Designing an antibody Fv against a Bacillota DUF3846 domain-containing protein

Target, whose residues carry no prefix: MKCLLIRPGQQPEEAVISDDLQSIQRFLGGPVEAIPFSLDWAAILSNANGPFHEEAEPNRVHKGEMIYGPFLVVGAARTRYKSLNAEQMERYKDMFRLDGDGE

Starting Fv, with heavy (H:) and light (L:) chains each numbered sequentially: VH: QVQLVQSGAEVKKPGASVKVSCKASGYDFLSYRISWVRQAPGQGLEWMGWIKAFFGLTSYNQKLQGRVTMTTDTSTSTAYMELRSLRSDDTAVYYCARGLGGSRNTLDYWGQGTLVTVSS VL: DIVMTQSPDSLAVSLGERATINCKSSQSLYSKPSKIIYLTWYQQKPGQPPKLLIYWADKRASGVPDRFSGSGSGTDFTLTISSLQAEDVAVYYCQSGYNIIITFGQGTKLEIK

Computed backbone of the complex, before any changes:
């Protein structure tokens, strides 16, 4: 599954991960939280316990909520994970791009 | 005008199963969790678990794990809780409640409750 | 699991007097990164479902009267009703929201003396 990986303090990077829940949960380090985008077939996948870790690293704000630790942007088909298409990949790279000294 | 409307009261025998429904309206069903909370007569609240319809994500109270299954039907905006292998101490009012995660982690809207009575 | 313990189990208070309900958690409910205290209070009137009363330890939910206030930090929390009214007869529950698992206190029954 082609997706976008966003680490705290880093520019978005393209990634390929397994689309099964256990693999995603291991990668995120905890139970999965999924936040759908309102006007697109895509979602944010994050660690649902991220805000509660004492050393949690703030990453990005989405819909007024801080996301802690690394998160993924994946494609969605109703309630299923899927690869991002090329348009979505560029859209979410731009959405989560950090301003600063170049990349 | 968030509403959660639950199915009617049920009477069951020990060893049976029960499936309670919770129909949601007035909000984006996919964006929120539904928690299930039960209350035995004269007792306090016990959280059973939650489901998020988006990707079918669940978390269960481990004391009930193996006996409870939560599902959704997104086409009808309805959540379901099934409790199996019923015992007399499962007699309770079963509530569904909309869960805010993230910065609040609260149950902001509650259904009317469903009385489930387990008797021989 | 986080254990939530309320005191007293019940109390009777005269109309117009102050009511105080305590809640203690087995661990801190404060998140250092977010600076949020994940403590919630619910009111359950006889024959009704619970109703969200206070979140973040001290923030009133929409439509909750000013006579209700919450306070506390870390592990020790208080719900206060500054001037008790007849409609405040209920069982009050505290709730930990410190992780994806929700736990409730055992409840405190408030009655009119």

All structures and outcomes here come from computer prediction, not from laboratory measurement.

Trial 1. Would you expect H:F54K, L:K32T, L:Y38H and L:Y98T to destabilise the complex?

Prediction: Yes, severely, and no reliable pose emerges. In the starting design, H:F54 of CDR-H2 lies on target A34, P36, A43 and A76, a nonpolar patch that seems ill suited to lysine. L:Y38 and L:Y98 both touch target F52, while L:K32 only grazes E54. With several contacts altered together, the blame cannot be assigned.

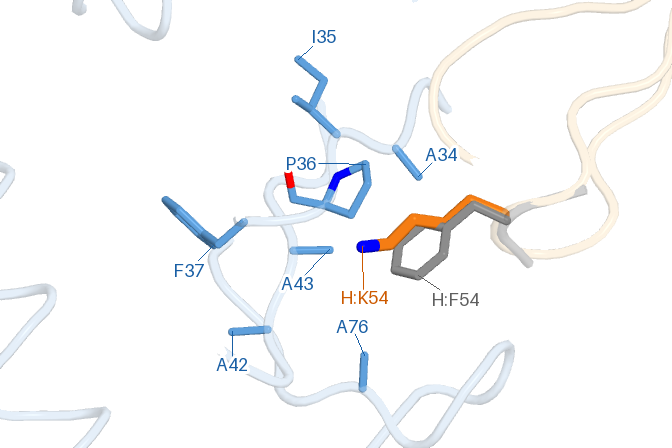
H:F54K laid onto the earlier pose near target A34, P36, A43 and A76, with the old side chain gray, the new one orange and target residues blue. The close-ups each come from a single predicted structure, whose polar contacts are dashed; the discussion ignores those that don't recur across predictions.

Trial 2. Would you keep or drop a variant with L:P33I and L:Y38W in CDR-L1?

Prediction: Drop it; modelled binding suffers. Isoleucine retains the proline's contacts with target E54 and Y68 but loses A56. Tryptophan reaches P51 as well as F52, yet that may not offset losing a proline that could hold the loop in shape.

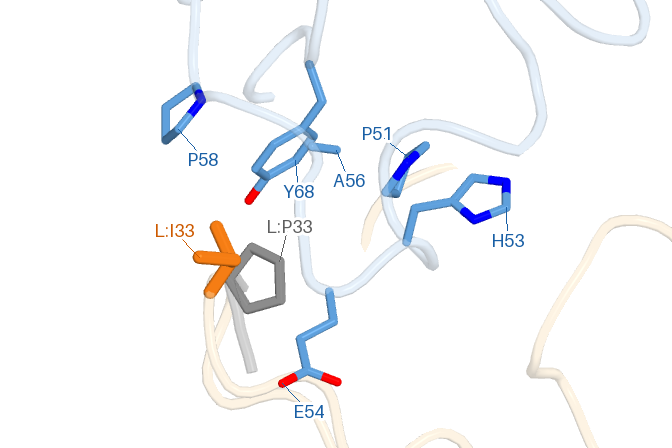
L:P33I beside target E54, A56 and Y68.

Trial 3. Were the binder to carry H:A53H and H:F55Y in CDR-H2, how would it fare?

Prediction: Likely worse than the starting design. H:F55 sits among target A34, A43, L45, A76, T79, R80 and Y81. Tyrosine holds only T79 through Y81, suggesting that its hydroxyl fits poorly in the nonpolar part of this pocket. H:H53 makes no lasting contact. Elsewhere, L:K32 gains a salt bridge to E54, and L:I100 loses its backbone hydrogen bond to N49.

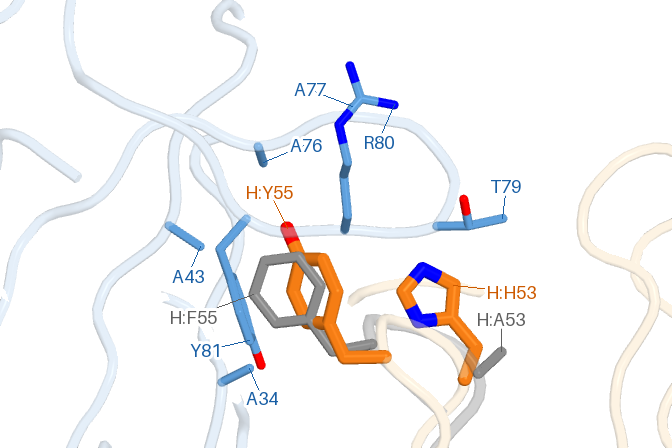
H:F55Y and H:A53H near target A43, A76, T79 and Y81.

Trial 4. With H:R33M, H:S103H, L:Y38M and L:I100W, would the binder lose its grip?

Prediction: Yes, its computed grip loosens drastically, leaving no trustworthy pose. Methionine cannot reproduce the salt bridge from H:R33 in CDR-H1 to target E33. The other substitutions replace a serine hydrogen-bonded to E65, a ring against F52 and an isoleucine resting on P31 and A48. Any could contribute.

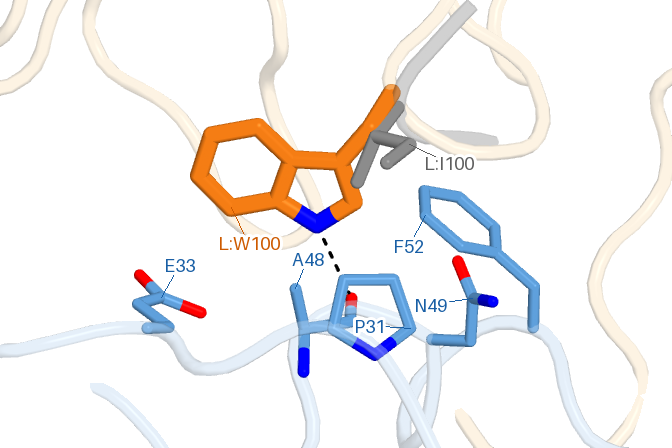
L:I100W near target P31, A48 and N49.

Trial 5. Would you expect H:F54G and L:Y38F to destabilise the complex?

Prediction: Yes, greatly. Glycine vacates the patch around target P36 and merely brushes R78, and neighbouring H:F55 loses L45. L:F38 still meets F52, so the missing heavy-chain ring is the likelier cause.

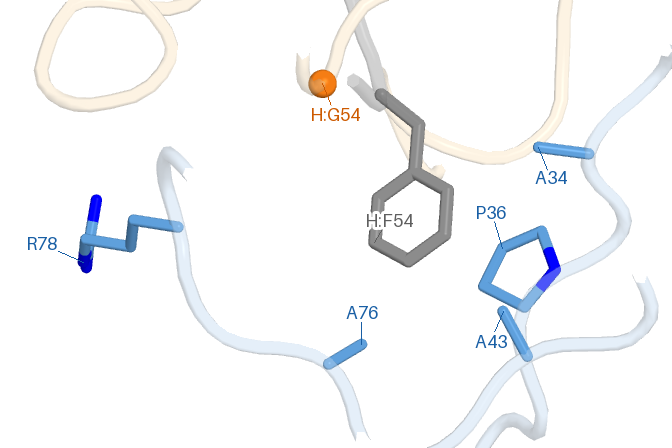
H:F54G with target A34, P36, A43, A76 and R78.

Trial 6. Would you keep or drop a variant with H:K52H and L:Y98F?

Prediction: Keep it; modelled binding improves, and this becomes the working design. Histidine in CDR-H2 gives up the salt bridge to target E33 but preserves the hydrogen bond to the A34 backbone. Phenylalanine in CDR-L3 stays against F52 without tyrosine's bond to its backbone. H:F54 trades A34 for A42, H:F55 reaches V74, and H:D28 hydrogen-bonds to S38. Better seating of CDR-H2 may outweigh the lost polar contacts.

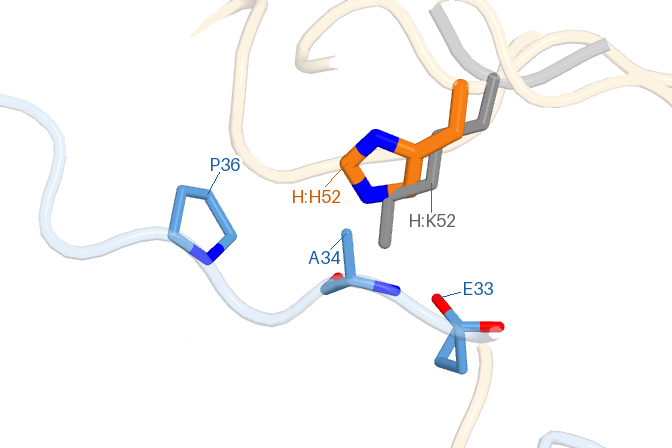
H:K52H beside target E33, A34 and P36.

Trial 7. Were the binder to carry H:D28Q and L:F98I, how would it fare?

Prediction: Likely far worse than the working design, with a shifted pose. Glutamine in CDR-H1 exchanges target S38 for P36, W41 and the A42 backbone, while H:F54 loses P36 and A42 and H:H52 loses its bond to A34. Isoleucine still touches F52, and H:L30 gains R80 and Y81, but these contacts apparently cannot compensate for unseating CDR-H2.

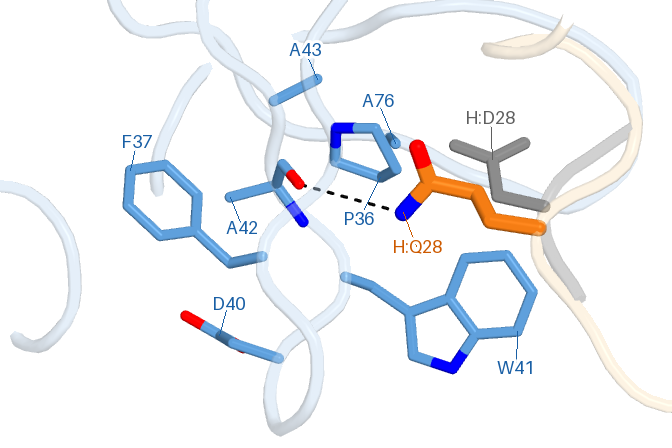
H:D28Q near target P36, W41 and A42, with the old binder laid onto the new pose.

Trial 8. With H:L30F, H:F55H, H:N105T and L:S31G, would the binder lose its grip?

Prediction: Yes, its expected grip loosens sharply. The more polar H:H55 leaves most of the pocket, retaining target A34 and bonding to the V32 backbone. Glycine in CDR-L1 loses the serine's hydrogen bond to the P51 backbone. H:30 and H:105 scarcely reach the target before or after, making the other positions the stronger suspects.

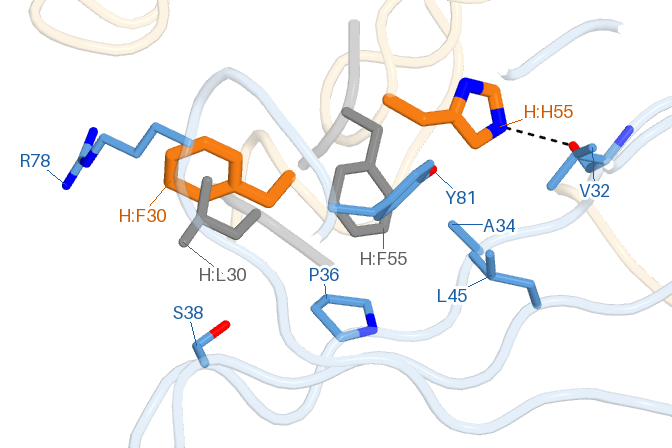
H:F55H and H:L30F near target V32, A34, P36 and L45.

Trial 9. Would you expect H:R33Y and L:F98D to destabilise the complex?

Prediction: Yes, severely, with no dependable pose. Tyrosine removes the positive charge paired with target E33, and aspartate puts a negative charge where a ring met F52. Either mismatch could be responsible.

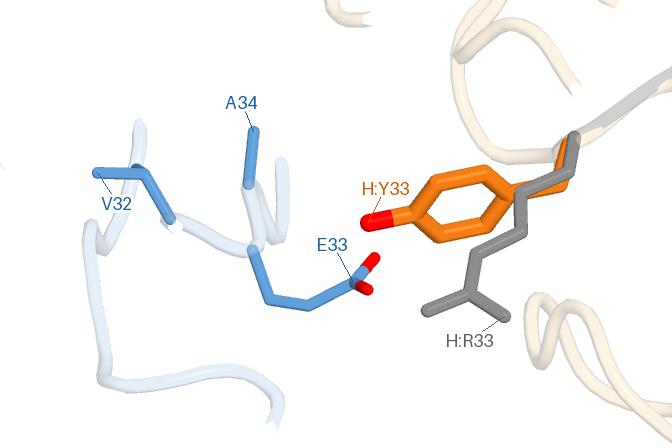
H:R33Y laid onto the earlier pose beside target V32, E33 and A34.

Trial 10. Would you keep or drop a variant with H:G102D and L:F98L?

Prediction: Drop it; modelled binding suffers badly, and the pose is uncertain. H:G102 in CDR-H3 skims target E65, so aspartate may introduce repulsion. Leucine is nonpolar but lacks the flat face that phenylalanine offers F52.

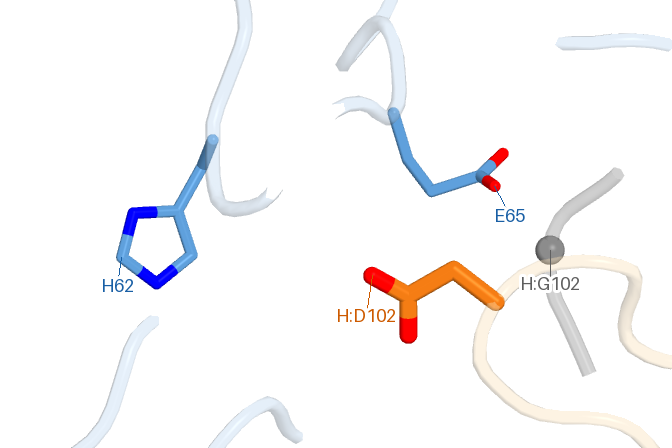
H:G102D near target H62 and E65.

Trial 11. Were the binder to carry H:S31G, H:F54L, H:L57I and L:Y38W, how would it fare?

Prediction: Likely worse than the working design. H:L54 keeps only target P36, and H:I57 keeps V32 while losing L21, E33 and A34. Both remain hydrophobic, so shape seems to matter in CDR-H2. H:31 stays marginal, H:D28 loses S38, and L:W38 again adds P51 without rescuing the variant.

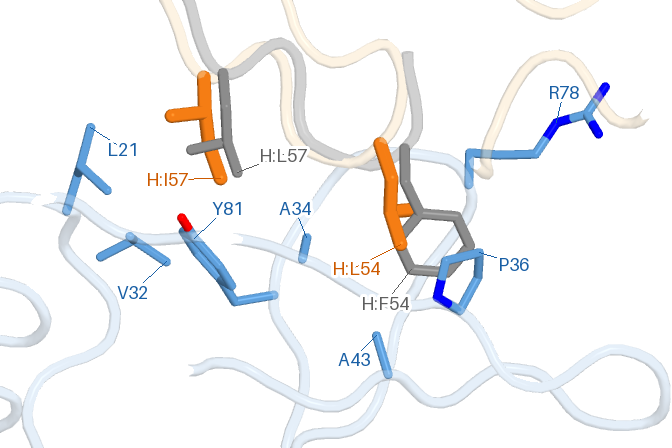
H:F54L and H:L57I near target L21, V32, A34 and P36.

Trial 12. With H:F55W and L:F98E, would the binder lose its grip?

Prediction: Yes, its computed grip weakens greatly, and no credible pose remains. Tryptophan may be too large for the pocket at target A43 and L45, while glutamate brings a charge against F52. Their effects cannot be separated.

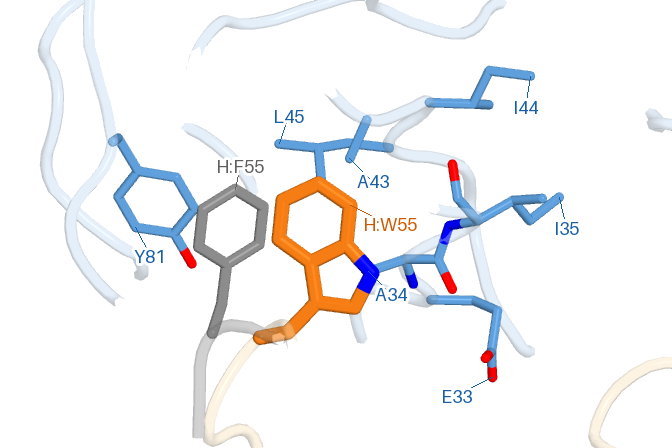
H:F55W laid onto the earlier pose near target A43, L45 and Y81.

Trial 13. Would you expect H:H52K, H:S103N, L:F98Y and L:N99G to destabilise the complex?

Prediction: Yes, it is likely less stable. Reversing the trial 6 substitutions restores the salt bridge to target E33 and the bond to the F52 backbone, but H:F54 loses A42, H:F55 loses A43 and H:D28 loses S38. H:N103 bonds to E65 through its side chain alone, and L:99 remains peripheral. Again, CDR-H2 packing seems to count for more than the recovered polar contacts.

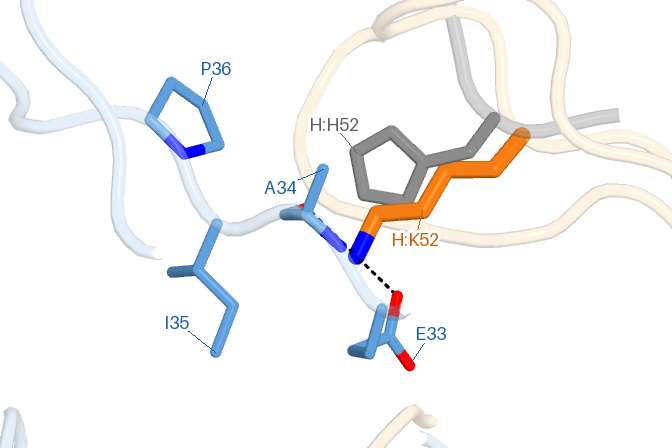
H:H52K beside target E33, A34 and P36.

Trial 14. Would you keep or drop a variant with H:D28E, H:F54L, H:F55S and L:I100A?

Prediction: Drop it; modelled binding deteriorates sharply, without a reliable pose. Both CDR-H2 rings disappear, alanine offers less surface to target P31 and A48, and glutamate lengthens the side chain that bonded to S38. Lost nonpolar packing is a plausible explanation.

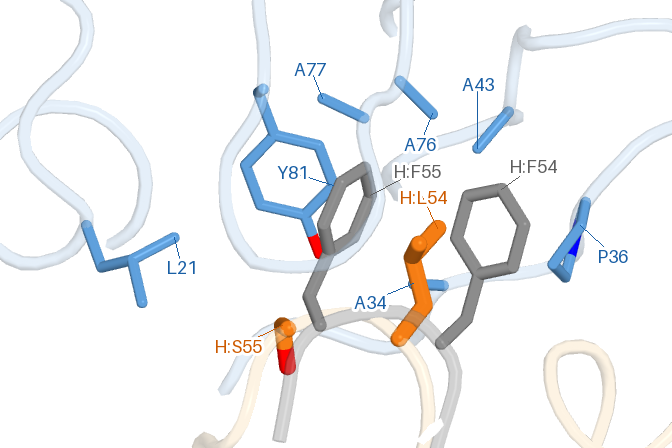
H:F55S and H:F54L near target P36, A43, A76 and Y81.

Trial 15. Were the binder to carry H:F54S and L:G97F, how would it fare?

Prediction: Likely far worse than the working design, with no convincing pose. Serine is too small and polar to replace the ring on target P36, A42, A43 and A76. Phenylalanine may also crowd CDR-L3, where glycine just brushed F52.

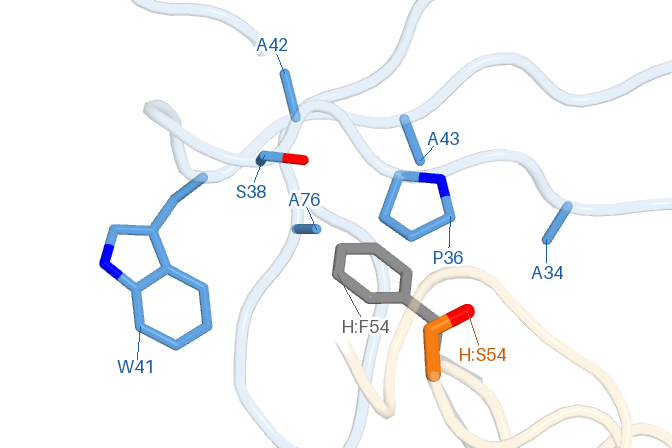
H:F54S near target P36, A42, A43 and A76.

Trial 16. With H:A53P, H:L100M, L:S34T and L:N99G, would the binder lose its grip?

Prediction: No, its computed grip tightens, and this becomes the working design. In CDR-L1, serine only grazed target Y68, whereas threonine, with its extra methyl, rests against P51 and Y68. The other substitutions make little or no contact and may act through loop shape. H:R104 gains a salt bridge to E33 and H:H52 reaches P36, although the H:D28 bond to S38, the H:F55 contact with A34 and the H:S103 backbone bond to E65 are lost. No single substitution can be credited.

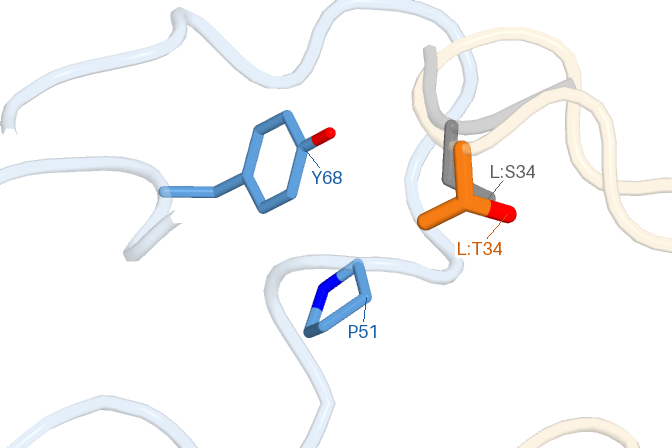
L:S34T beside target P51 and Y68.

Trial 17. Would you expect H:L30F, H:F54I, H:L57T and H:R104S to destabilise the complex?

Prediction: Yes, greatly. Serine in CDR-H3 forfeits salt bridges to target E33 and E65. H:I54 touches A34 and P36 but leaves W41, A42, A43 and A76. H:T57 gains a bond to the V32 backbone while losing E33 and A34, and H:F30 reaches R78. The lost charge pairing and packing probably outweigh these gains.

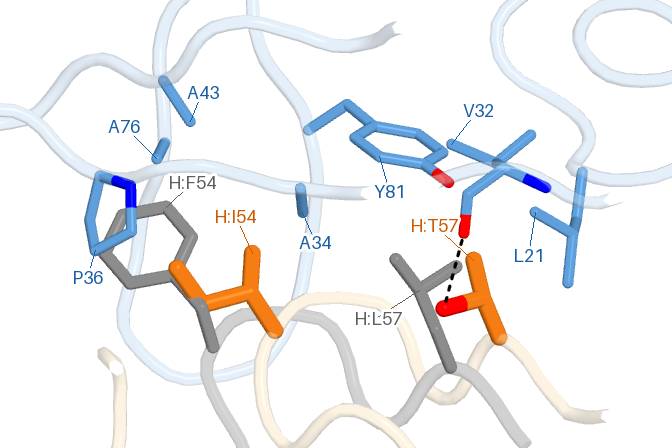
H:F54I and H:L57T near target L21, V32, P36 and A43.

The best design overall comes from trial 16 and carries H:K52H, H:A53P, H:L100M, L:S34T, L:Y98F and L:N99G. It is predicted to bind far better than the starting design, with a confidently modelled interface.

Final Fv: VH: QVQLVQSGAEVKKPGASVKVSCKASGYDFLSYRISWVRQAPGQGLEWMGWIHPFFGLTSYNQKLQGRVTMTTDTSTSTAYMELRSLRSDDTAVYYCARGMGGSRNTLDYWGQGTLVTVSS VL: DIVMTQSPDSLAVSLGERATINCKSSQSLYSKPTKIIYLTWYQQKPGQPPKLLIYWADKRASGVPDRFSGSGSGTDFTLTISSLQAEDVAVYYCQSGFGIIITFGQGTKLEIK

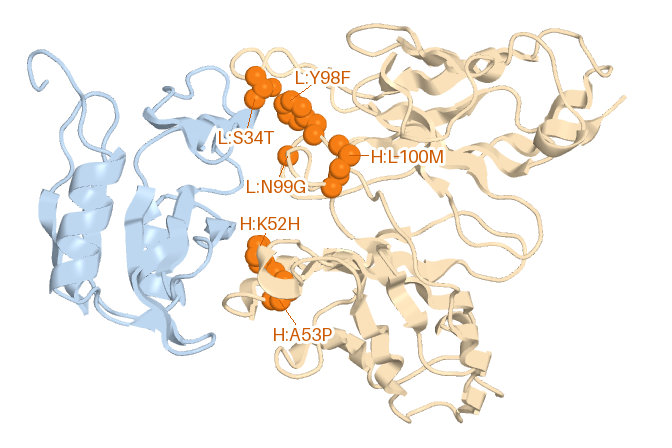
The whole final complex, with the target pale blue, the binder pale orange and side chains that differ from the start as orange spheres.

What does this target want from a binder? The predictions favor a hydrophobic CDR-H2, with phenylalanine at H:54 over target P36 and W41 through A43, phenylalanine at H:55 in the pocket lined by L45, V74 and Y81, and leucine at H:57 against L21 and V32. Histidine at H:52 supplies a hydrogen bond to the A34 backbone. Arginines at H:33 and H:104 pair with E33, the latter also with E65.

On the light chain, they favor tyrosine at L:38 and phenylalanine at L:98 against target F52, with serine at L:31 bonding to the P51 backbone. Proline at L:33 and threonine at L:34 meet Y68, and isoleucine at L:100 covers P31 and A48.

The predictions argue against changing the size or polarity of the CDR-H2 rings, removing those arginines, or placing acids beside F52 or E65. Because every trial combines substitutions, these preferences are inferences, and an added salt bridge or hydrogen bond does not by itself signal a better design.